# Antibody mutations against a UspA domain protein

The target is a UspA domain-containing protein from Pseudomonadota: MSKLILVPVDGSEHSQKAIEFAADWAKTHDGKLHLLHVPEPMTGDEVLVMGGASLTLHATREELEEAGNAILAAAVDVAKSTGQEHVETSLVIGDPAHKIVAKADELNADMIVLGTRGLGEWKSLMLGSVSHKVMQLAHCSCVTVR

The starting antibody Fv has these heavy and light variable domains: VH: DVQLQESGPSLVKPSQTLSLTCSVTGDLVKNNIWSWIRKFPGNRLEYMGYVYFWGSAEYNPSLKSRISITRDTSKNQYYLDLNSVTTEDTATYYCANFFLSYWGQGTLVTVSA VL: DIVLTQSPATLSVTPGNSVSLSCRASQSIGTHLHWYQQKSHESPRLLIKAASILISGIPSRFSGSGSGTDFTLSINSVETEDFGMYFCQQSKQQPKTFGGGTKLEIK

Modelled complex:
């Protein structure tokens, strides 16, 4: 019975390290990866990390999907470059911590592998608020990768 | 304000490599996804590809054996290399952001012996 | 690749009249359809994103509609500055693709 590892990704260096760790773990345990991106909708204020700030006052659902799919494509490339062949992806718009836990429950994930910080992080202040909340809410093992 | 400016040769000989630079001001190359597009004579637009902010790139399959898109975050620039050009690669080349909402001015590149 | 077919190829209009430009996709693209204007010697200018969302700074005489495979750009009371090329572009699937364009010219 293969292990299923859920890896939330946001395109940051920390999420890249999380993918690499999870890919190595899955390879050792004949496991599978599920890479999840959860873009958070903006409340009328714009900033897509990848879309430039000055033209978009707020991100549309289409923009979140397009940017999220690019992030997932890059994440798949990282997973495959570390030798993992069994990679699936999901894009889910919403609150990251709740959607990550919901996806882990839906898939009966054996483990959630998290980066310690996300894209667009503030230096010393935003130490993995999503990761912290996922660890509080998850029903399976969580691993944080620095 | 984000501004994009293409630079490079206006004339390239067949079989050579076409190399262009996009200089970005008002944003950081390392934090975004950046594209190359070209417009052929006759007004046909072709999306060439983009570079991720992890430095990897995705290419139009029609070009994938000949194209390389790279970046230099220390210079805040990204680049297009198109190998083995023919006269069919004559076009105006544009740099743009991922959503194609910001475009450079464009640079005409002619491929001619 | 998703093919976008624009019609008509050329549209001659007297200023003050209204026009509609068509873009059809070879498969459903939802609302991942964008409209651009390109005047002579200029770069493309984004007018409409996501089929119907007017870009800030674009005159309200421009509007977009449609979803799935059939899309329309409408210009109410065309002005002399509106002539040029109009392109649709899809972002549903890589590679992004453009339509062949509609030339709007003064009659």
């Amino acid at each position: 019975m293969s292990k299923l590892i859920l890896v939330p990704v946001d395109g940051s260096e920390h999420s890249q390290k999380a993918i690499e760790f999870a890919a190595d773990w899955a390879k050792t345990h004949d496991g599978k990866l599920h890479l999840l991106h959860v873009p958070e909708p903006m409340t009328g204020d714009e900033v897509l990390v990848m879309g430039g700030a000055s033209l978009t006052l707020h991100a549309t659902r289409e923009e979140l999907e397009e940017a999220g799919n690019a992030i997932l494509a890059a994440a798949v490339d990282v997973a495959k470059s570390t030798g993992q062949e069994h990679v699936e992806t999901s894009l889910v718009i919403g609150d990251p911590a709740h959607k990550i836990v919901a996806k882990a429950d839906e898939l009966n994930a054996d483990m959630i592998v998290l980066g310690t910080r996300g894209l667009g992080e503030w230096k010393s202040l935003m130490l993995g608020s999503v990761s912290h909340k996922v660890m509080q809410l998850a029903h399976c093992s969580c691993v944080t990768v620095r | 304000d984000v501004q994009l400016q293409e630079s490079g040769p206006s004339l390239v000989k067949p079989s050579q490599t076409l190399s262009l630079t996009c200089s970005v001001t008002g944003d950081l190359v390392k934090n975004n996804i950046w594209s190359w597009i070209r417009k052929f004579p006759g007004n046909r637009l072709e999306y060439m590809g983009y570079v991720y902010f992890w430095g990897s790139a995705e290419y139009n399959p029609s070009l994938k054996s000949r194209i390389s898109i790279t970046r230099d975050t220390s210079k805040n620039q990204y680049y297009l290399d198109l190998n083995s050009v023919t006269t069919e690669d004559t076009a105006t080349y544009y740099c743009a952001n991922f959503f194609l909402s910001y475009w450079g001015q464009g640079t005409l590149v002619t491929v001619s012996a | 690749d998703i093919v976008l077919t624009q019609s008509p190829a050329t549209l001659s209009v007297t200023p003050g009249n209204s026009v509609s430009l068509s873009c059809r996709a070879s498969q459903s693209i939802g609302t991942h359809l964008h409209w651009y204007q390109q005047k002579s010697h200029e770069s493309p200018r984004l007018l409409i994103k996501a089929a119907s969302i007017l870009i800030s700074g674009i005159p309200s005489r421009f509007s977009g509609s449609g979803s799935g495979t059939d899309f329309t750009l409408s210009i109410n009371s065309v002005e002399t500055e509106d002539f040029g090329m109009y392109f649709c572009q899809q972002s549903k699937q890589q590679p992004k693709t453009f339509g062949g364009g509609t030339k709007l010219e003064i009659k």

The site centers on a target helix with an acidic end (Glu62, Glu63, Glu65 and Glu66) followed by a largely nonpolar stretch (Ala70, Ala74, Ala75 and Val78). The light chain meets the glutamates with polar side chains. The heavy chain lays aromatic rings along the helix and also reaches target Gly11, Ser12, Gln16, Leu48, Met50 and Leu55.

Every complex described here is a computer model, and every binding outcome is predicted from those models rather than measured. Residues are numbered sequentially along each chain, without an antibody numbering scheme. Each mutant is built on and compared with the current lead, initially the starting design.

## Light His32→Arg

Light His32, in CDR-L1, lies against target Glu62 and Glu65 and hydrogen-bonds to the latter. The arginine mutant comes out behind in the prediction.

Arginine keeps the Glu62 contact and forms a salt bridge with Glu65, while heavy Trp54 gains a hydrogen bond to the backbone of target Ser12. However, light Ala50 loses target Glu62, and heavy Ile33 and Phe99 lose target Met50 and Leu48. A compact ring may fit here better than a long, flexible chain, even one with a complementary charge.

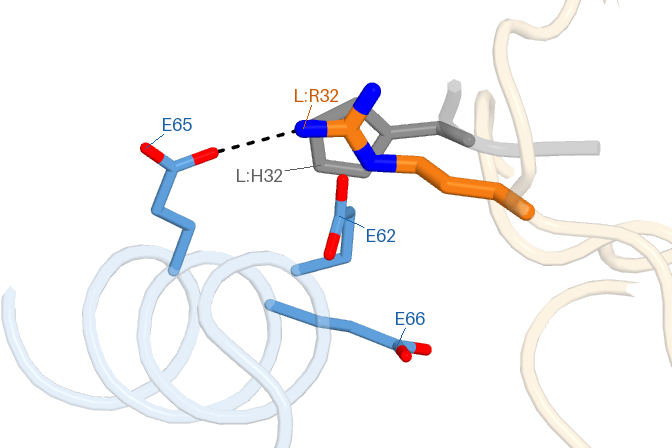
Light His32→Arg is shown with the old side chain in gray, the new one in orange, and target Glu62, Glu65 and Glu66 in blue. Each close-up shows one of several predicted models, with close polar atoms joined by dashes; the text follows the consensus of the predictions, so the two can differ.

## Heavy Phe99→Leu

Heavy Phe99, in CDR-H3, rests against target Leu48 and Glu63. With leucine in its place, the design falls behind the current lead in the prediction.

Leucine touches target Leu55, Glu63 and Glu66. Heavy Asn32 picks up contacts along target Gly52 to Ser54, including hydrogen bonds to the backbone, while heavy Ile33 and Phe53 lose target Met50. These rearrangements bring no net benefit, perhaps because a flat ring covers this surface better than a smaller branched chain.

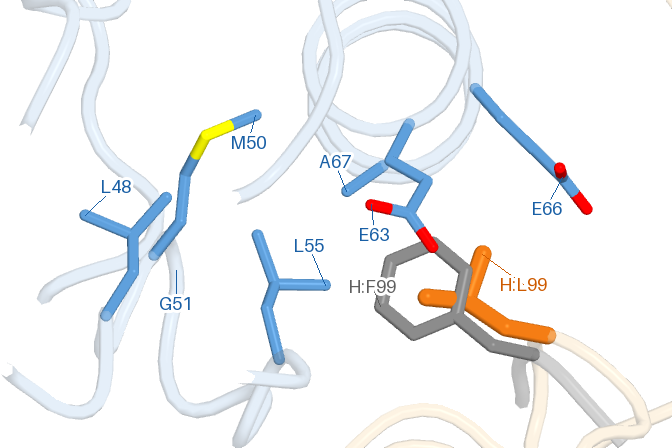
Heavy Phe99→Leu is shown with target Leu48, Met50, Leu55, Glu63 and Glu66 among the surrounding residues.

## Heavy Asn32→Gly

Heavy Asn32, in CDR-H1, only grazes target Met50. The prediction puts the glycine mutant about level with the current lead, and it is not kept.

Glycine brushes target Gly52. Heavy Asp27 gains a hydrogen bond to target Ser54 and light His32 reaches target Glu66, while heavy-chain contacts with target Met50 and Leu48 disappear. The asparagine side chain appears to contribute little.

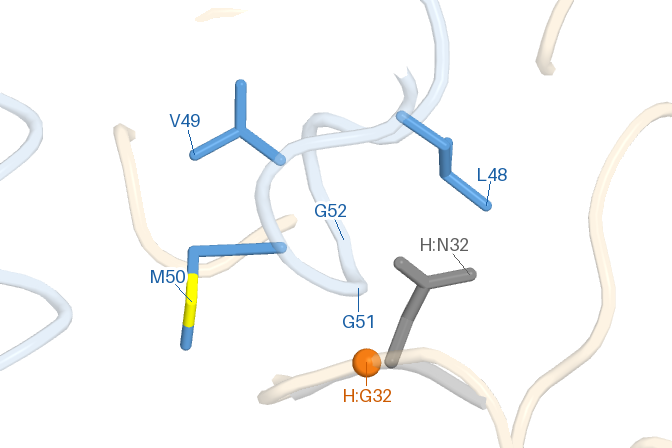
Heavy Asn32→Gly is shown beside target Leu48 through Gly52.

## Heavy Tyr52→Trp

Heavy Tyr52, in CDR-H2, sits against target Ala74. Tryptophan leaves the design behind in the prediction.

The larger ring still touches only Ala74. Elsewhere, heavy Asn31 forms a backbone hydrogen bond with target Ser54, heavy Phe99 trades target Leu48 for Leu55, and heavy Ile33 loses target Met50. The added bulk finds no new partner and may make it harder for CDR-H2 to settle against the helix.

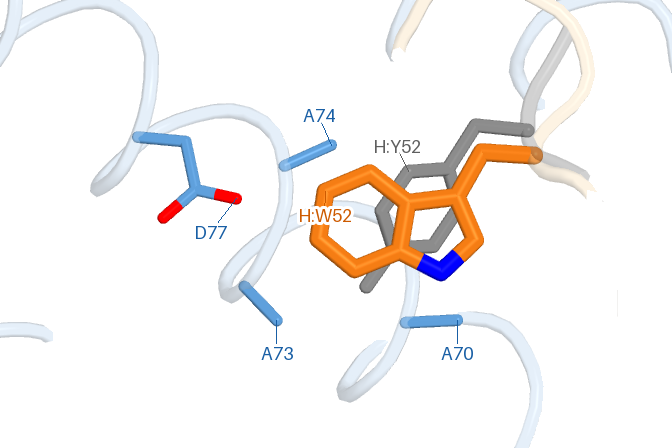
Heavy Tyr52→Trp is shown with target Ala70, Ala73, Ala74 and Asp77.

## Light Lys49→Gln

Light Lys49 is a framework residue that lies against target Glu63 and forms a salt bridge with it. Here the mutant comes out far behind in the prediction.

The model yields no reliable binding arrangement, so new contacts cannot be assigned. Glutamine can donate hydrogen bonds but carries no charge, which suggests that polarity alone cannot replace the ion pair.

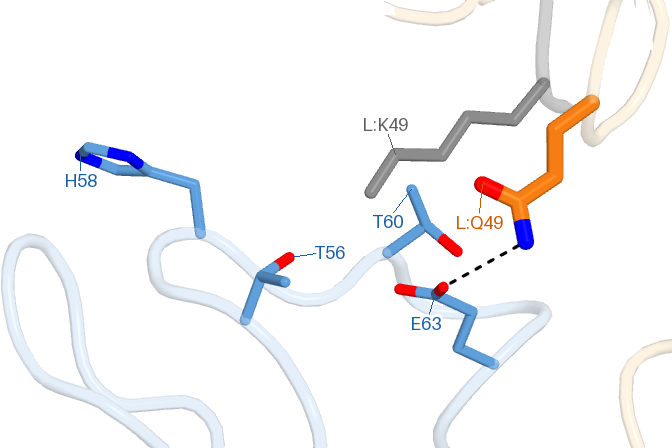
Light Lys49→Gln is shown with target Thr56, His58, Thr60 and Glu63.

## Light Lys49→Tyr

This mutation puts an aromatic ring in place of the lysine that pairs with target Glu63. In the prediction, it trails the current lead by a wide margin.

Again the antibody cannot be placed with confidence. Tyrosine offers reach and a hydroxyl group, but it shares glutamine's lack of charge, the likely common cause.

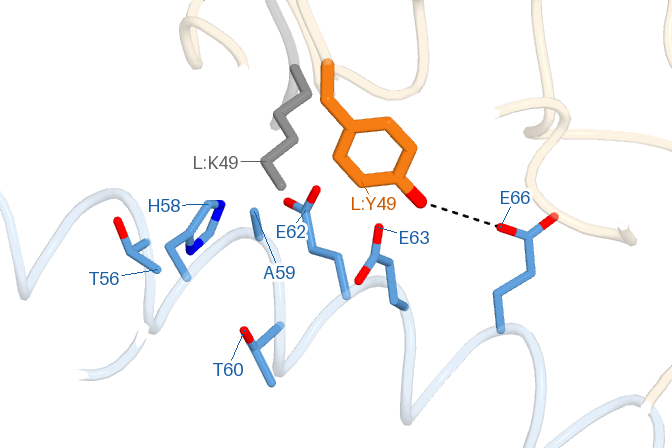
Light Lys49→Tyr is shown with nearby target residues, including His58, Thr60, Glu62, Glu63 and Glu66.

## Heavy Phe98→Tyr

Heavy Phe98, in CDR-H3, contacts target Glu66 and Ala70. Adding a hydroxyl to its ring puts the design far behind in the prediction.

No dependable complex emerges, so contacts cannot explain the result. One possibility is that the ring tip sits in a tight space, where a hydroxyl would clash or be buried without a partner.

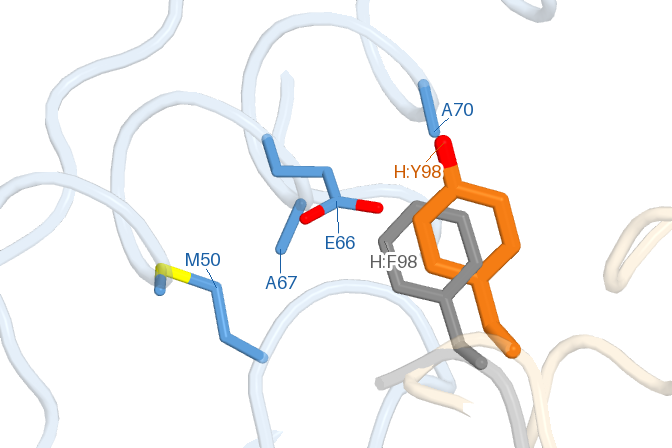
Heavy Phe98→Tyr is shown with target Met50, Glu66, Ala67 and Ala70.

## Heavy Asp27→Tyr

Heavy Asp27, in CDR-H1, has no consistent contact with the target. The tyrosine version comes out behind in the prediction.

The new ring just skims target Ser54 and Leu55. Heavy Phe53 gains target Ile71, but heavy-chain contacts with target Met50 and Leu48 are lost. Those losses also occur with heavy Asn32→Gly, which stays level, so the contacts give no clear explanation.

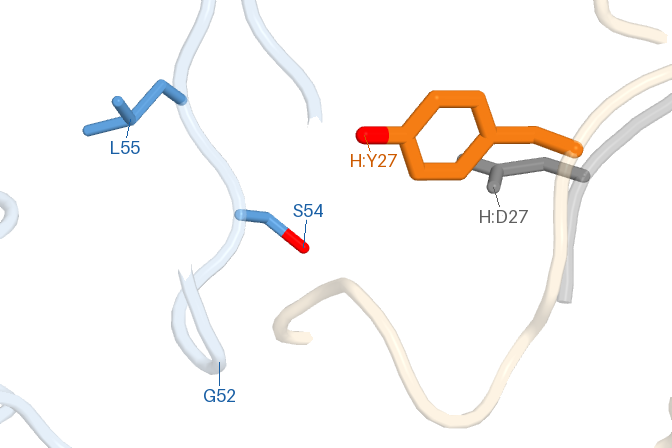
Heavy Asp27→Tyr is shown with target Gly52, Ser54 and Leu55.

## Light Thr31→Ile

Light Thr31, in CDR-L1, hydrogen-bonds to target Glu62. With isoleucine, the prediction places the design a long way behind.

The modeled binding mode becomes too uncertain to interpret. Isoleucine keeps threonine's branched shape but lacks its hydroxyl, so it probably both removes the hydrogen bond and sets a greasy group beside a carboxylate.

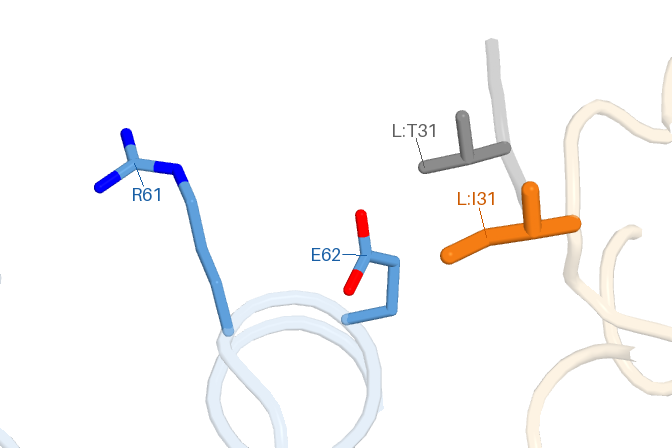
Light Thr31→Ile is shown with target Arg61 and Glu62.

## Light Lys49→Val

Valine replaces the light-chain lysine that forms the salt bridge with target Glu63. This mutant lands far behind the current lead in the prediction.

It too lacks a trustworthy modeled complex. Polar, aromatic and small nonpolar replacements all fare alike, which points to the positive charge as the feature that matters.

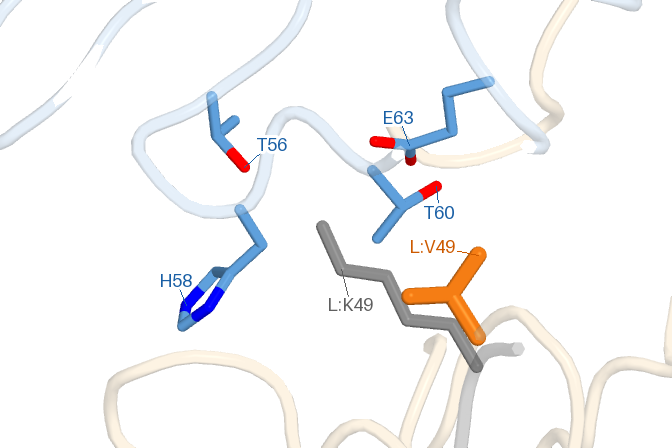
Light Lys49→Val is shown with target Thr56, His58, Thr60 and Glu63.

## Heavy Ser56→Tyr

Heavy Ser56, in CDR-H2, makes only glancing contact with target Ala74. The tyrosine mutant comes out ahead in the prediction and becomes the current lead.

Its ring spreads across target Ala73, Ala74 and Asp77. Alanines leave a shallow surface that a flat ring can cover, which probably accounts for much of the gain. Heavy Glu58 also no longer sits close to target Asp77, which may ease repulsion between the two acids. Heavy Ile33 and Phe53 lose target Met50, so those contacts seem dispensable.

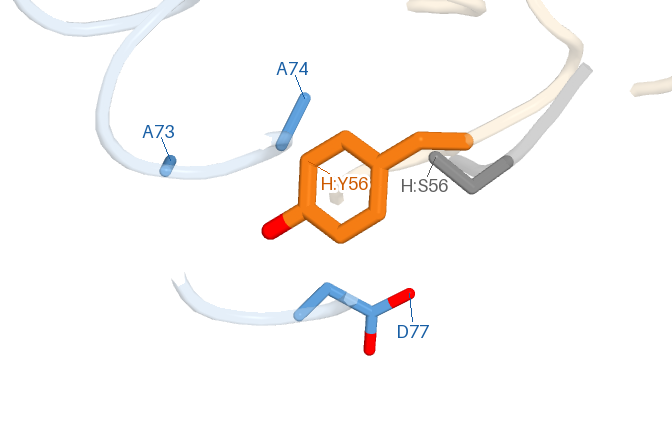
Heavy Ser56→Tyr is shown with target Ala73, Ala74 and Asp77.

## Light Ile55→Leu

Light Ile55, in CDR-L2, makes no lasting target contact. Tested with heavy Tyr56 in place, leucine comes out about even in the prediction and is not carried forward.

Leucine also stays clear of the target, although nearby light Ile53 gains a contact with target Thr60. Little change is what one would expect from a conservative swap outside the interface.

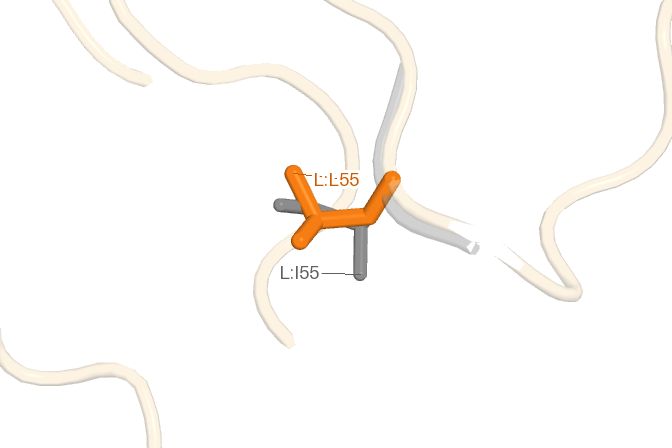
Light Ile55→Leu is shown with no target residue close enough to be drawn.

## Heavy Tyr52→Gly

In the current lead, heavy Tyr52 touches target Ala70, Ile71 and Ala74. Removing its side chain moves the design ahead in the prediction, and this mutant takes over as the current lead, retaining heavy Tyr56.

Glycine has no persistent target contact, but its neighbor benefits. Compared with the previous lead, heavy Trp54 gains hydrogen bonds to the backbone of target Gly11 and Ser12 and reaches target Ile19. The gain comes despite heavy Phe98 losing target Ala70, heavy Phe99 losing target Glu66, and light His32 losing its hydrogen bond to target Glu65.

Less bulk, or glycine's backbone flexibility, probably lets the loop seat heavy Trp54 more deeply. That reading also fits the setback with tryptophan at heavy position 52, although glycine is tested only alongside Tyr56.

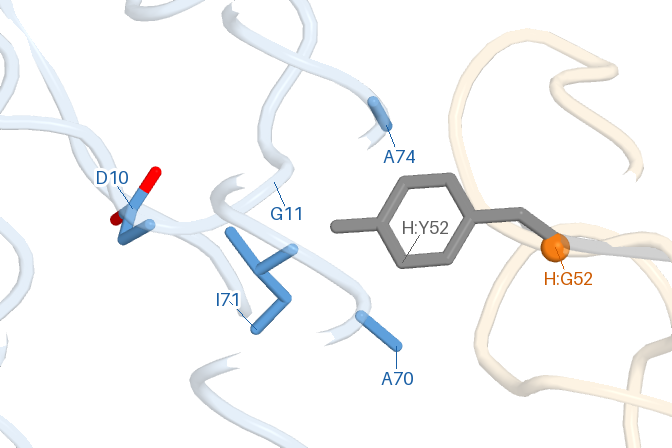
Heavy Tyr52→Gly is shown with target Asp10, Gly11, Ala70, Ile71 and Ala74.

## Heavy Phe53→Tyr

Heavy Phe53, in CDR-H2, now lies against target Gly11 and Ile71. The prediction shows essentially no difference with tyrosine, and phenylalanine stays.

Tyrosine keeps the same contacts. Unlike at heavy position 98, the hydroxyl seems to have room, but it finds no useful partner.

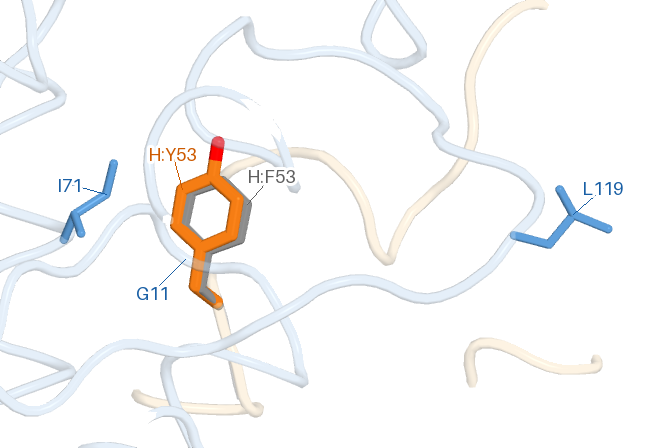
Heavy Phe53→Tyr is shown with target Gly11, Ile71 and Leu119.

## The resulting design

The best design carries heavy Tyr52→Gly/Ser56→Tyr and an unchanged light chain. It comes out far ahead of the starting design in the prediction, with a confidently modeled interface.

Its sequences are: VH: DVQLQESGPSLVKPSQTLSLTCSVTGDLVKNNIWSWIRKFPGNRLEYMGYVGFWGYAEYNPSLKSRISITRDTSKNQYYLDLNSVTTEDTATYYCANFFLSYWGQGTLVTVSA VL: DIVLTQSPATLSVTPGNSVSLSCRASQSIGTHLHWYQQKSHESPRLLIKAASILISGIPSRFSGSGSGTDFTLSINSVETEDFGMYFCQQSKQQPKTFGGGTKLEIK

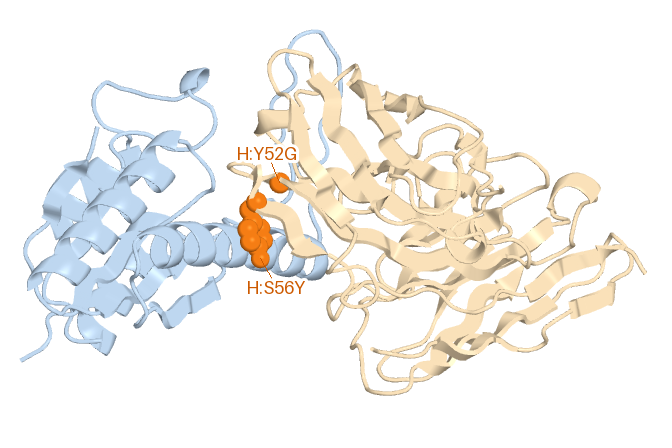
The whole final complex is shown with the target in pale blue, the antibody in pale orange, and the side chains that differ from the start as orange spheres.

## What the predictions favor

At the acidic end of the target helix, the predictions favor precisely placed polar partners: positively charged light Lys49 for target Glu63, and the hydroxyl of light Thr31 for target Glu62. Light His32 and Ser91 both hydrogen-bond to target Glu66 in the final model, although Ser91 is never varied. Phenylalanines at heavy positions 98 and 99 suit the surface around target Glu66 and Glu63.

Along the nonpolar stretch, they favor aromatic rings with room to settle. Heavy Tyr56 covers target Ala73, Ala74 and Asp77, and either phenylalanine or tyrosine at heavy position 53 meets target Gly11 and Ile71. Heavy Trp54, also never varied, bonds to the backbone of target Gly11 and Ser12 and nestles among Gln16, Ile19, Ala74, Ala75 and Val78, apparently helped by glycine at heavy position 52.

The predictions argue most strongly against removing the charge at light position 49, making light position 31 nonpolar, or adding a hydroxyl at heavy position 98. They also disfavor arginine at light position 32 and, in the heavy chain, tyrosine at 27, tryptophan at 52 and leucine at 99. Contacts with target Leu48 through Leu55 come and go without tracking the outcome, so the better prospects appear to lie on the helix and around target Gly11 and Ser12.